# Reshaping a nanobody against a Sel1 repeat protein

The binder, a nanobody, covers a largely helical surface of a bacterial Sel1 repeat family protein, where aromatic and aliphatic side chains lie among charged ones.

Target: MYALGTWYFHGEYFKKDIKKGFVLMLEAADLNFSDACFDVAVAYEKGRGVKKNVNKAFEYYFRALILEDKQAIFEVGRCYFYGIGIPKNKKMADVIITIARNQYGLE

Starting binder: EVQLVESGGGLVQAGGSLRLFCAASGFTFSNAVSAWLRQAPGKRREWVALIFPDNSISYADSVKDRFTISRDNAKNTVSLQMNSLKPEDTAIYFCARLLEEPFLLWGQGTQVTVSS

This is the structural model for those sequences.
């Protein structure tokens, strides 16, 4: 389900169909696959295959984070820094990004 | 020391209700994104409900209209009212909160068992 969604989204083995790719990724996210939650969040933030919705973007970044996708740490921090789908909180953003860089080696 | 402690779990017959509580010490919930999650044996962890600082709420489709998340800032607790319980709701339920340190804090969990 998730792999098939990425294939449609990027056109790897099928004709590219961004909307179909999004729906399959959303179904995988509903099954609590953290990678799918992250990709759904990106899709909502950028309006790819779905209408842009920053509140949903933050929700799915946070769901990816609590499902232990460490890539989501930077994105949650960025959302706090710029107020993307959550009220701006630069103190929280700085803490989160510092932890991601120093403890998990993320950039 | 910052801690989250879940309580209110137990054994209940299908169709019944339970109310879970997540008490915090060392911080307050008022400015945090708080979540309930659950994990059944042999299954991946599942998100259940989220409550945001502006009091907006999101539920997993599997629990929508049956579960209600709420926050009591005076008691520094987040709770989960669970109605119309089903055997597939059987799991250890965890609360989680996004904090400055540790940035993601988990409780120890409380067992909910729903008999058919």
């Amino acid at each position: 389900m998730y792999a098939l969604g990425t294939w449609y989204f990027h056109g790897e083995y099928f004709k590219k169909d961004i909307k179909k790719g999004f729906v399959l990724m959303l179904e995988a996210a509903d099954l609590n696959f953290s990678d799918a939650c992250f990709d759904v969040a990106v899709a909502y933030e950028k309006g790819r295959g779905v209408k842009k919705n920053v509140n949903k973007a933050f929700e799915y970044y946070f769901r990816a984070l609590i499902l232990e996708d460490k890539q989501a740490i930077f994105e949650v921090g960025r959302c706090y820094f710029y107020g993307i789908g959550i009220p701006k909180n630069k103190k929280m953003a700085d803490v989160i990004i510092t932890i991601a860089r120093n403890q998990y080696g993320l950039e | 020391e910052v801690q989250l402690v879940e309580s209110g779990g137990g054994l209940v017959q299908a169709g019944g209700s339970l109310r879970l509580f997540c008490a915090a010490s060392g911080f307050t919930f008022s400015n945090a994104v708080s979540a309930w999650l659950r994990q059944a044996p042999g299954k991946r962890r599942e998100w259940v409900a989220l409550i945001f600082p502006d009091n907006s709420i999101s539920y997993a489709d599997s629990v929508k209209d049956r579960f209600t998340i709420s926050r009591d800032n005076a008691k520094n607790t987040v709770s989960l009212q669970m109605n119309s319980l089903k055997p597939e709701d059987t799991a250890i339920y965890f609360c989680a909160r996004l904090l400055e340190e540790p940035f993601l804090l988990w409780g120890q969990g409380t067992q909910v068992t729903v008999s058919s």

Structures and outcomes here are all computed, with none measured in an experiment. Each round modifies the baseline, the best design so far. Replacements are always in the binder, and numbering is sequential along each chain, not by an antibody scheme.

## Round 1: L50F/L98G/E100F/L104H

L50 in CDR2 touches target F62. In CDR3, L98 meets target F62 and Y80, E100 target K91, M92 and V95, and L104 target I66. Would I regret ordering these replacements?

Prediction: Probably; binding gets far worse. No reliable pose emerges, so the cause is uncertain, though glycine may leave a cavity where L98 sits.

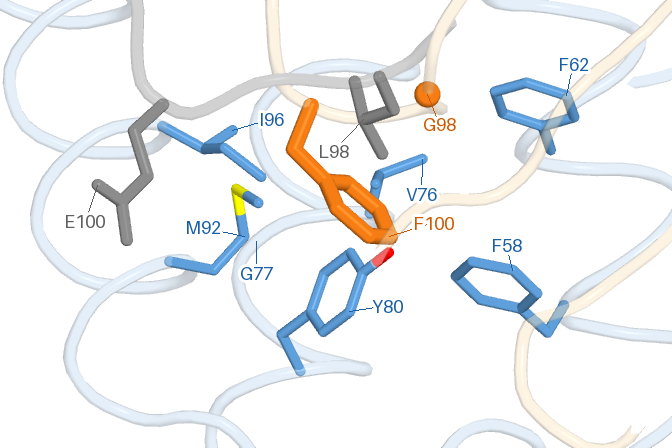
E100F/L98G on the baseline pose near target F62, Y80 and M92, with old side chains gray, new ones orange and target residues blue. Throughout, dashed lines are the polar contacts of just the one model drawn; the discussion ignores those that don't recur across predictions.

## Round 2: P53D/S58E/E100D

In CDR2, P53 rests on target I86 and S58 hydrogen-bonds to target E59, while E100 forms a salt bridge with target K91. Do these replacements improve recognition?

Prediction: No, recognition worsens sharply. The binder cannot be placed with confidence; repulsion between its E58 and target E59 is one possible cause.

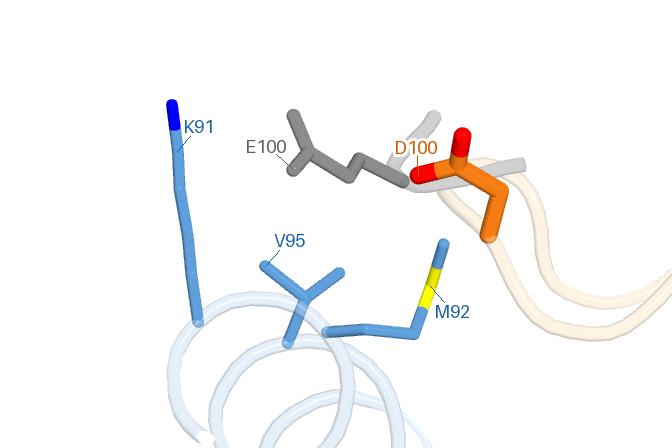
E100D on the baseline pose, near target K91, M92 and V95.

## Round 3: A32G/V33A/P53D/E100D

P53D/E100D returns with changes in CDR1, where A32 has no stable contact and V33 touches target F58 and F62. For binding, is this an improvement or a regression?

Prediction: A large improvement, and the new baseline. D53 and the A33 backbone hydrogen-bond to target Y80, G32 grazes it, and D100 keeps the salt bridge. Binder A35 and F52 gain contact with target F62. Smaller CDR1 residues may allow a closer fit, but no replacement is isolated.

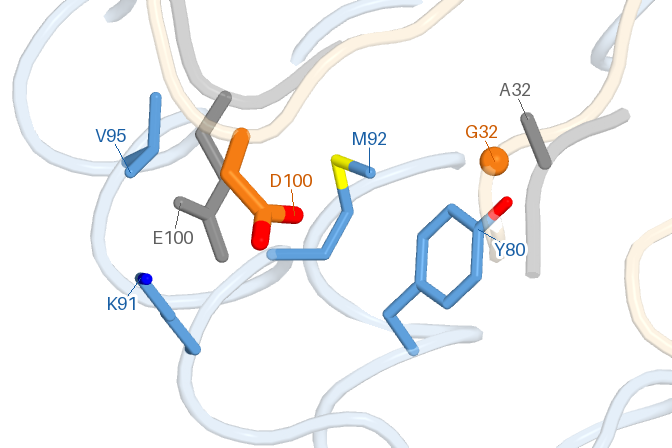
E100D/A32G with target Y80, K91, M92 and V95.

## Round 4: I57P/S58E/P102S

Neither I57 in CDR2 nor P102 in CDR3 holds a contact, while S58 bonds to target E59. Is this an order I'd regret?

Prediction: Probably; binding is much weaker, with no dependable pose. Suspicion falls on S58E again, though proline could also distort CDR2.

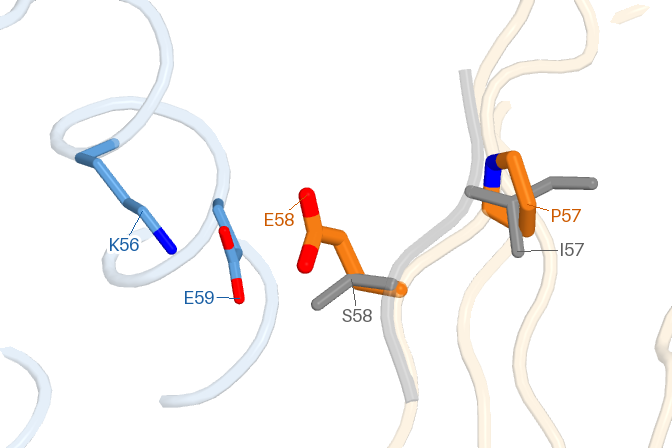
S58E/I57P with target K56 and E59.

## Round 5: S34A

S34 in CDR1 only brushes target F62. Does alanine confer better recognition?

Prediction: No, recognition is far worse. A34 makes no lasting contact and the binder sits differently. So faint a contact hardly explains this; the hydroxyl may support the binder's own shape.

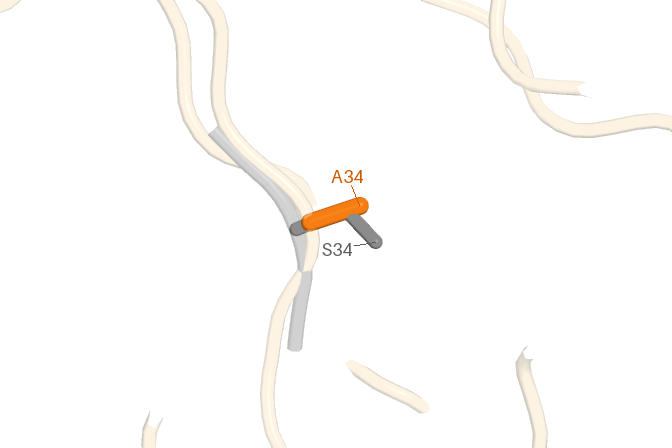
S34A, with the old binder laid onto the new pose.

## Round 6: D53N/S58G/L99F/D100E

D53 and S58 hydrogen-bond to target Y80 and E59, respectively. In CDR3, L99 grazes target M92 and D100 pairs with target K91. Does binding improve or regress?

Prediction: It regresses severely. Glycine cannot supply serine's hydroxyl, but without a trustworthy pose, blame stays unassigned.

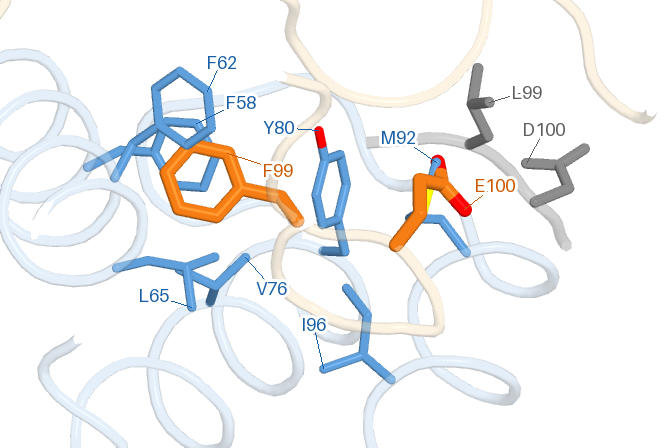
L99F/D100E on the baseline pose, near target F62, Y80 and M92.

## Round 7: S58E

S58, the hydrogen-bond partner of target E59, now changes alone. Would I regret ordering it?

Prediction: Probably; binding falls steeply and no convincing pose remains. Glutamate likely trades a hydrogen bond for repulsion, which could also account for rounds 2 and 4.

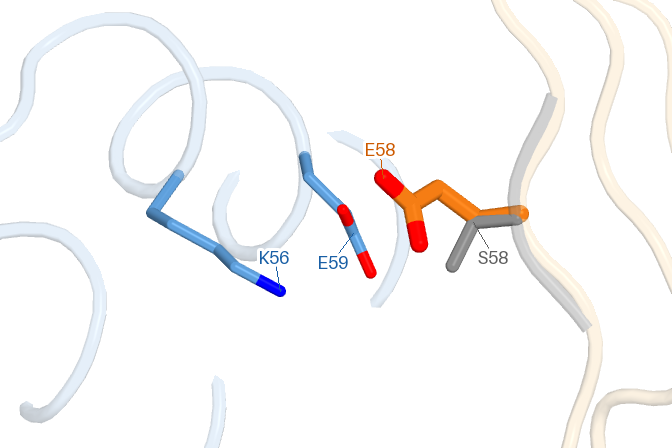
S58E on the baseline pose, near target K56 and E59.

## Round 8: F29S/F52L/L99D

F52 in CDR2 lies against target F58, E59, F62 and I86. F29 in CDR1 has no regular partner, and L99 skims target M92. Is the target better recognized?

Prediction: Yes, recognition improves, and this becomes the baseline. L52 keeps the same partners and D100 gains target M92, although A33 loses its hydrogen bond and binder D61 nears the like-charged target D30. These mixed changes reveal no clear cause.

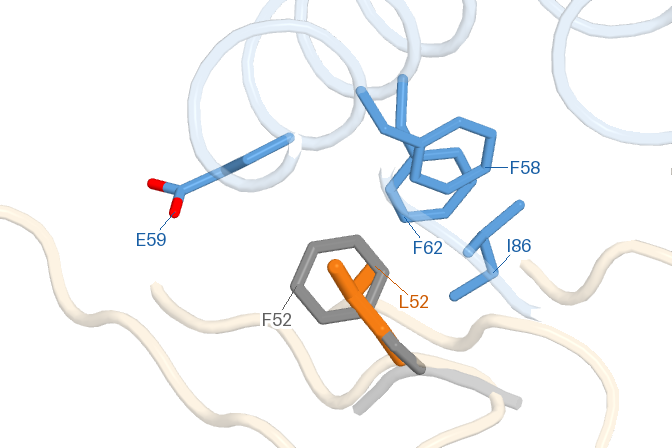
F52L with target F58, E59, F62 and I86.

## Round 9: A35D/L98Q/L104Q

A35 in CDR1 touches target F62, L98 target F62 and Y80, and L104 just reaches target L65. Is this variant a gain or a loss for binding?

Prediction: A large loss, with no reliable placement. Burying polar groups against target F62 is probably costly, since they must shed water.

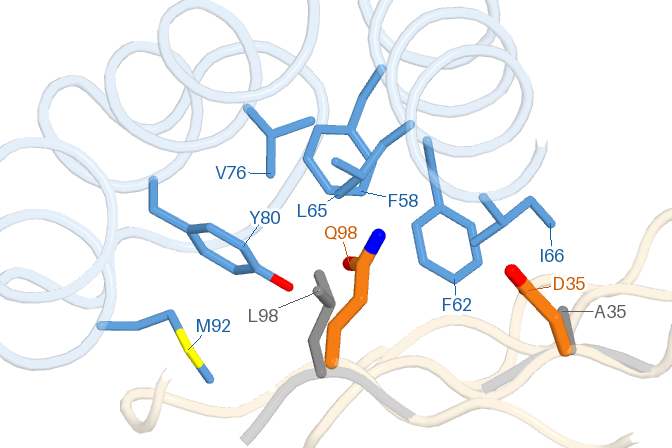
L98Q/A35D on the baseline pose, near target F62, L65 and Y80.

## Round 10: L52M/D99I/L104F

L52 contacts target F58, E59, F62 and I86; D99 and L104 lightly touch target M92 and L65, respectively. Would ordering this be cause for regret?

Prediction: Probably; binding gets worse. F104 gains target I66 and A33 recovers its hydrogen bond, but M52 loses target I86, which may outweigh those gains.

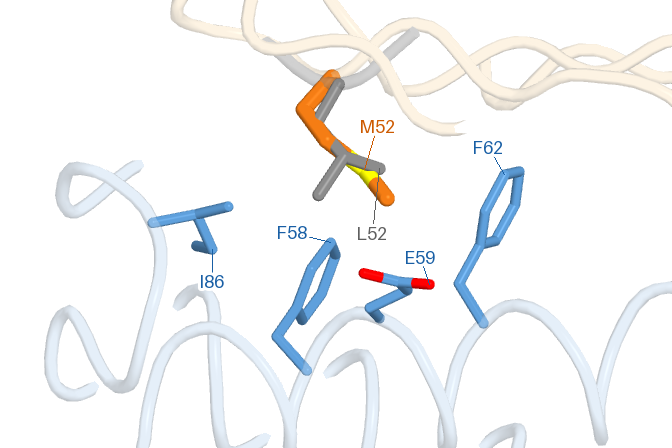
L52M with target F58, E59, F62 and I86.

## Round 11: A35G/L52I/L98F/F103Y

Binder A35, L52 and L98 all meet target F62, while F103 in CDR3 nestles among target L65, I73, I96 and I99. Does this set improve recognition?

Prediction: No, recognition worsens greatly, in a different pose. G35 loses contact, I52 moves to target K91, M92 and V95, and F98 meets target F62 and L65. Y103 hydrogen-bonds to the backbone of target L65 and E68, apparently too little to offset the rearranged packing.

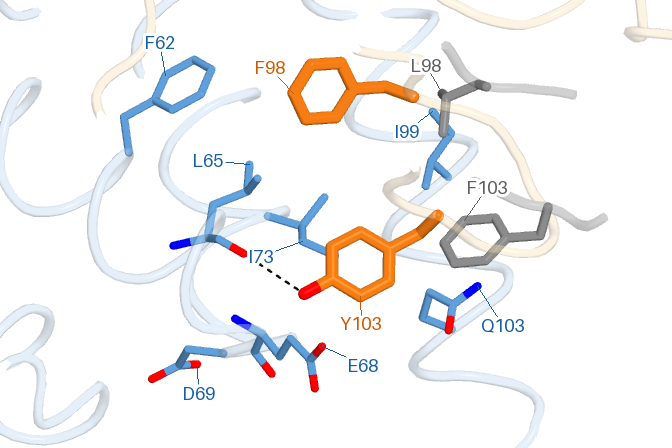
F103Y/L98F near target F62, L65 and E68, with the old binder laid onto the new pose.

## Round 12: L98R

L98 leans on the rings of target F62 and Y80. For binding, is arginine an improvement or a regression?

Prediction: A large regression, leaving no credible pose. This hydrophobic site probably cannot accommodate a long, charged side chain.

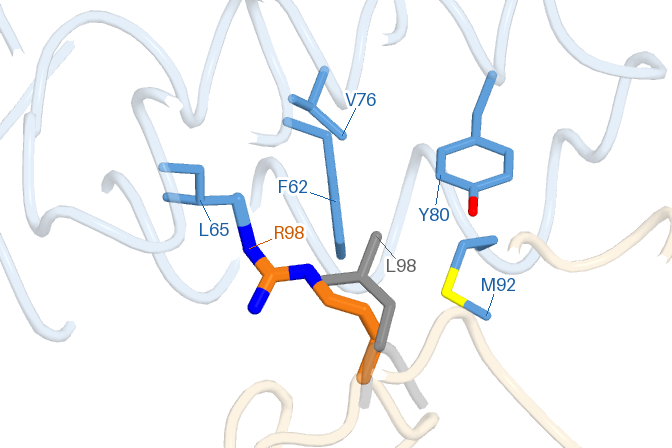
L98R with target F62, L65, V76, Y80 and M92.

## Round 13: P102S

P102 in CDR3 has no persistent target contact. Is serine something I'd regret ordering?

Prediction: No, it improves binding and joins the baseline. S102 also lacks a steady partner, but L98 gains target L65 and I96, and E101 forms a salt bridge with target K91, while L52 leaves target E59. Removing proline may let the loop settle better, a benefit S58E could have masked in round 4.

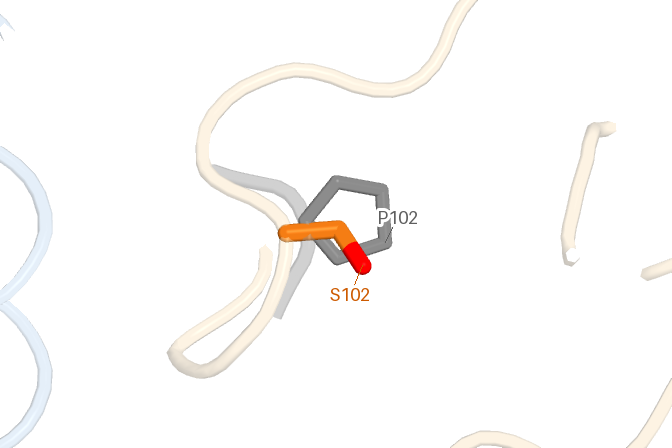
P102S in close-up.

## Round 14: L52A/D54H/S58Y/D99E

In CDR2, L52 touches target F58, F62 and I86, D54 target P87, and S58 target E59. D99 grazes target M92 and V95. Does recognition benefit?

Prediction: No, it becomes far worse. The pose shifts: A52 gains a backbone hydrogen bond to target Y80 but loses target I86, H54 disengages, and Y58 touches target E59 without bonding. D53 loses its hydrogen bond too, suggesting broad disruption of CDR2.

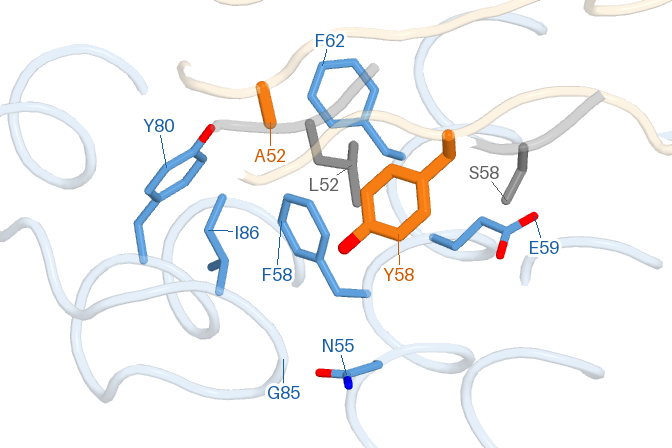
L52A/S58Y with target F58, E59, F62, Y80 and I86.

## Round 15: F103T

F103 spans target L65, I73, I96 and I99. Is threonine a step forward or back for binding?

Prediction: A step back. T103 reaches only target I96 and I99, and L98 loses target L65 and I96. Threonine seems too small to cover this patch.

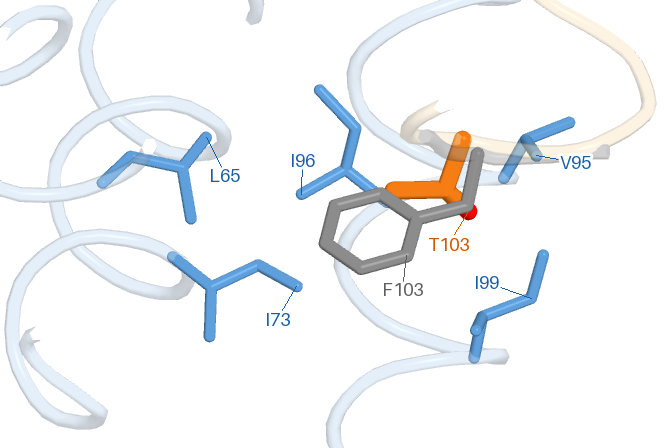
F103T with target L65, I73, I96 and I99.

## Round 16: D53N

D53 hydrogen-bonds to target Y80 and rests against both it and target I86. Would I regret ordering asparagine?

Prediction: Not really; binding is about unchanged, and the baseline keeps D53. N53 makes the same contacts, suggesting the charge is dispensable.

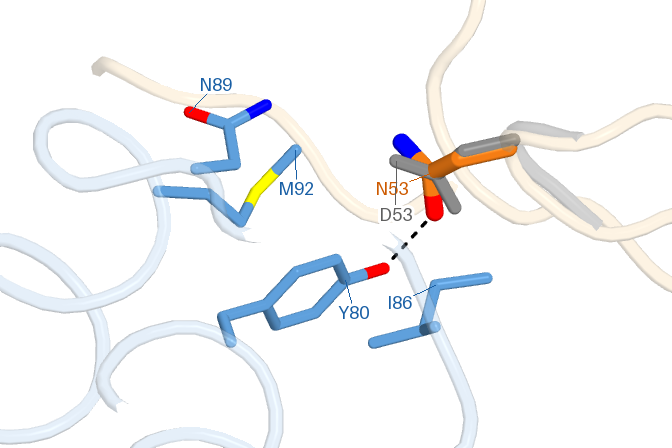
D53N with target Y80, I86, N89 and M92.

## What this target wants

The best design carries F29S/A32G/V33A/F52L/P53D/L99D/E100D/P102S, from rounds 3, 8 and 13, and is predicted to bind far better than the start.

Final binder: EVQLVESGGGLVQAGGSLRLFCAASGFTSSNGASAWLRQAPGKRREWVALILDDNSISYADSVKDRFTISRDNAKNTVSLQMNSLKPEDTAIYFCARLDDESFLLWGQGTQVTVSS

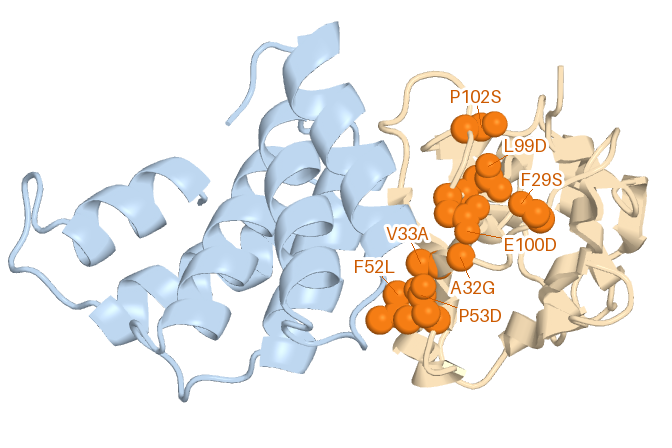
The final complex, with the target pale blue, the binder pale orange and changed side chains as orange spheres.

The predictions favor a hydrophobic center: small A33 and A35 with leucines 50, 52 and 98 around target F62, and a large ring at binder position 103 against target L65, I73, I96 and I99. Around it, they favor aspartate or asparagine at 53 for target Y80, serine at 58 for target E59, and acidic residues at 100 and 101 for target K91. Serines at binder positions 34 and 102 seem to help indirectly. Framework contacts, including L37 and W106 with target I66 and R45 with target E68, remain untested.

The clearest things to avoid, by these predictions, are glutamate at binder position 58, arginine at 98, alanine at 34 and shrinking F103 to threonine.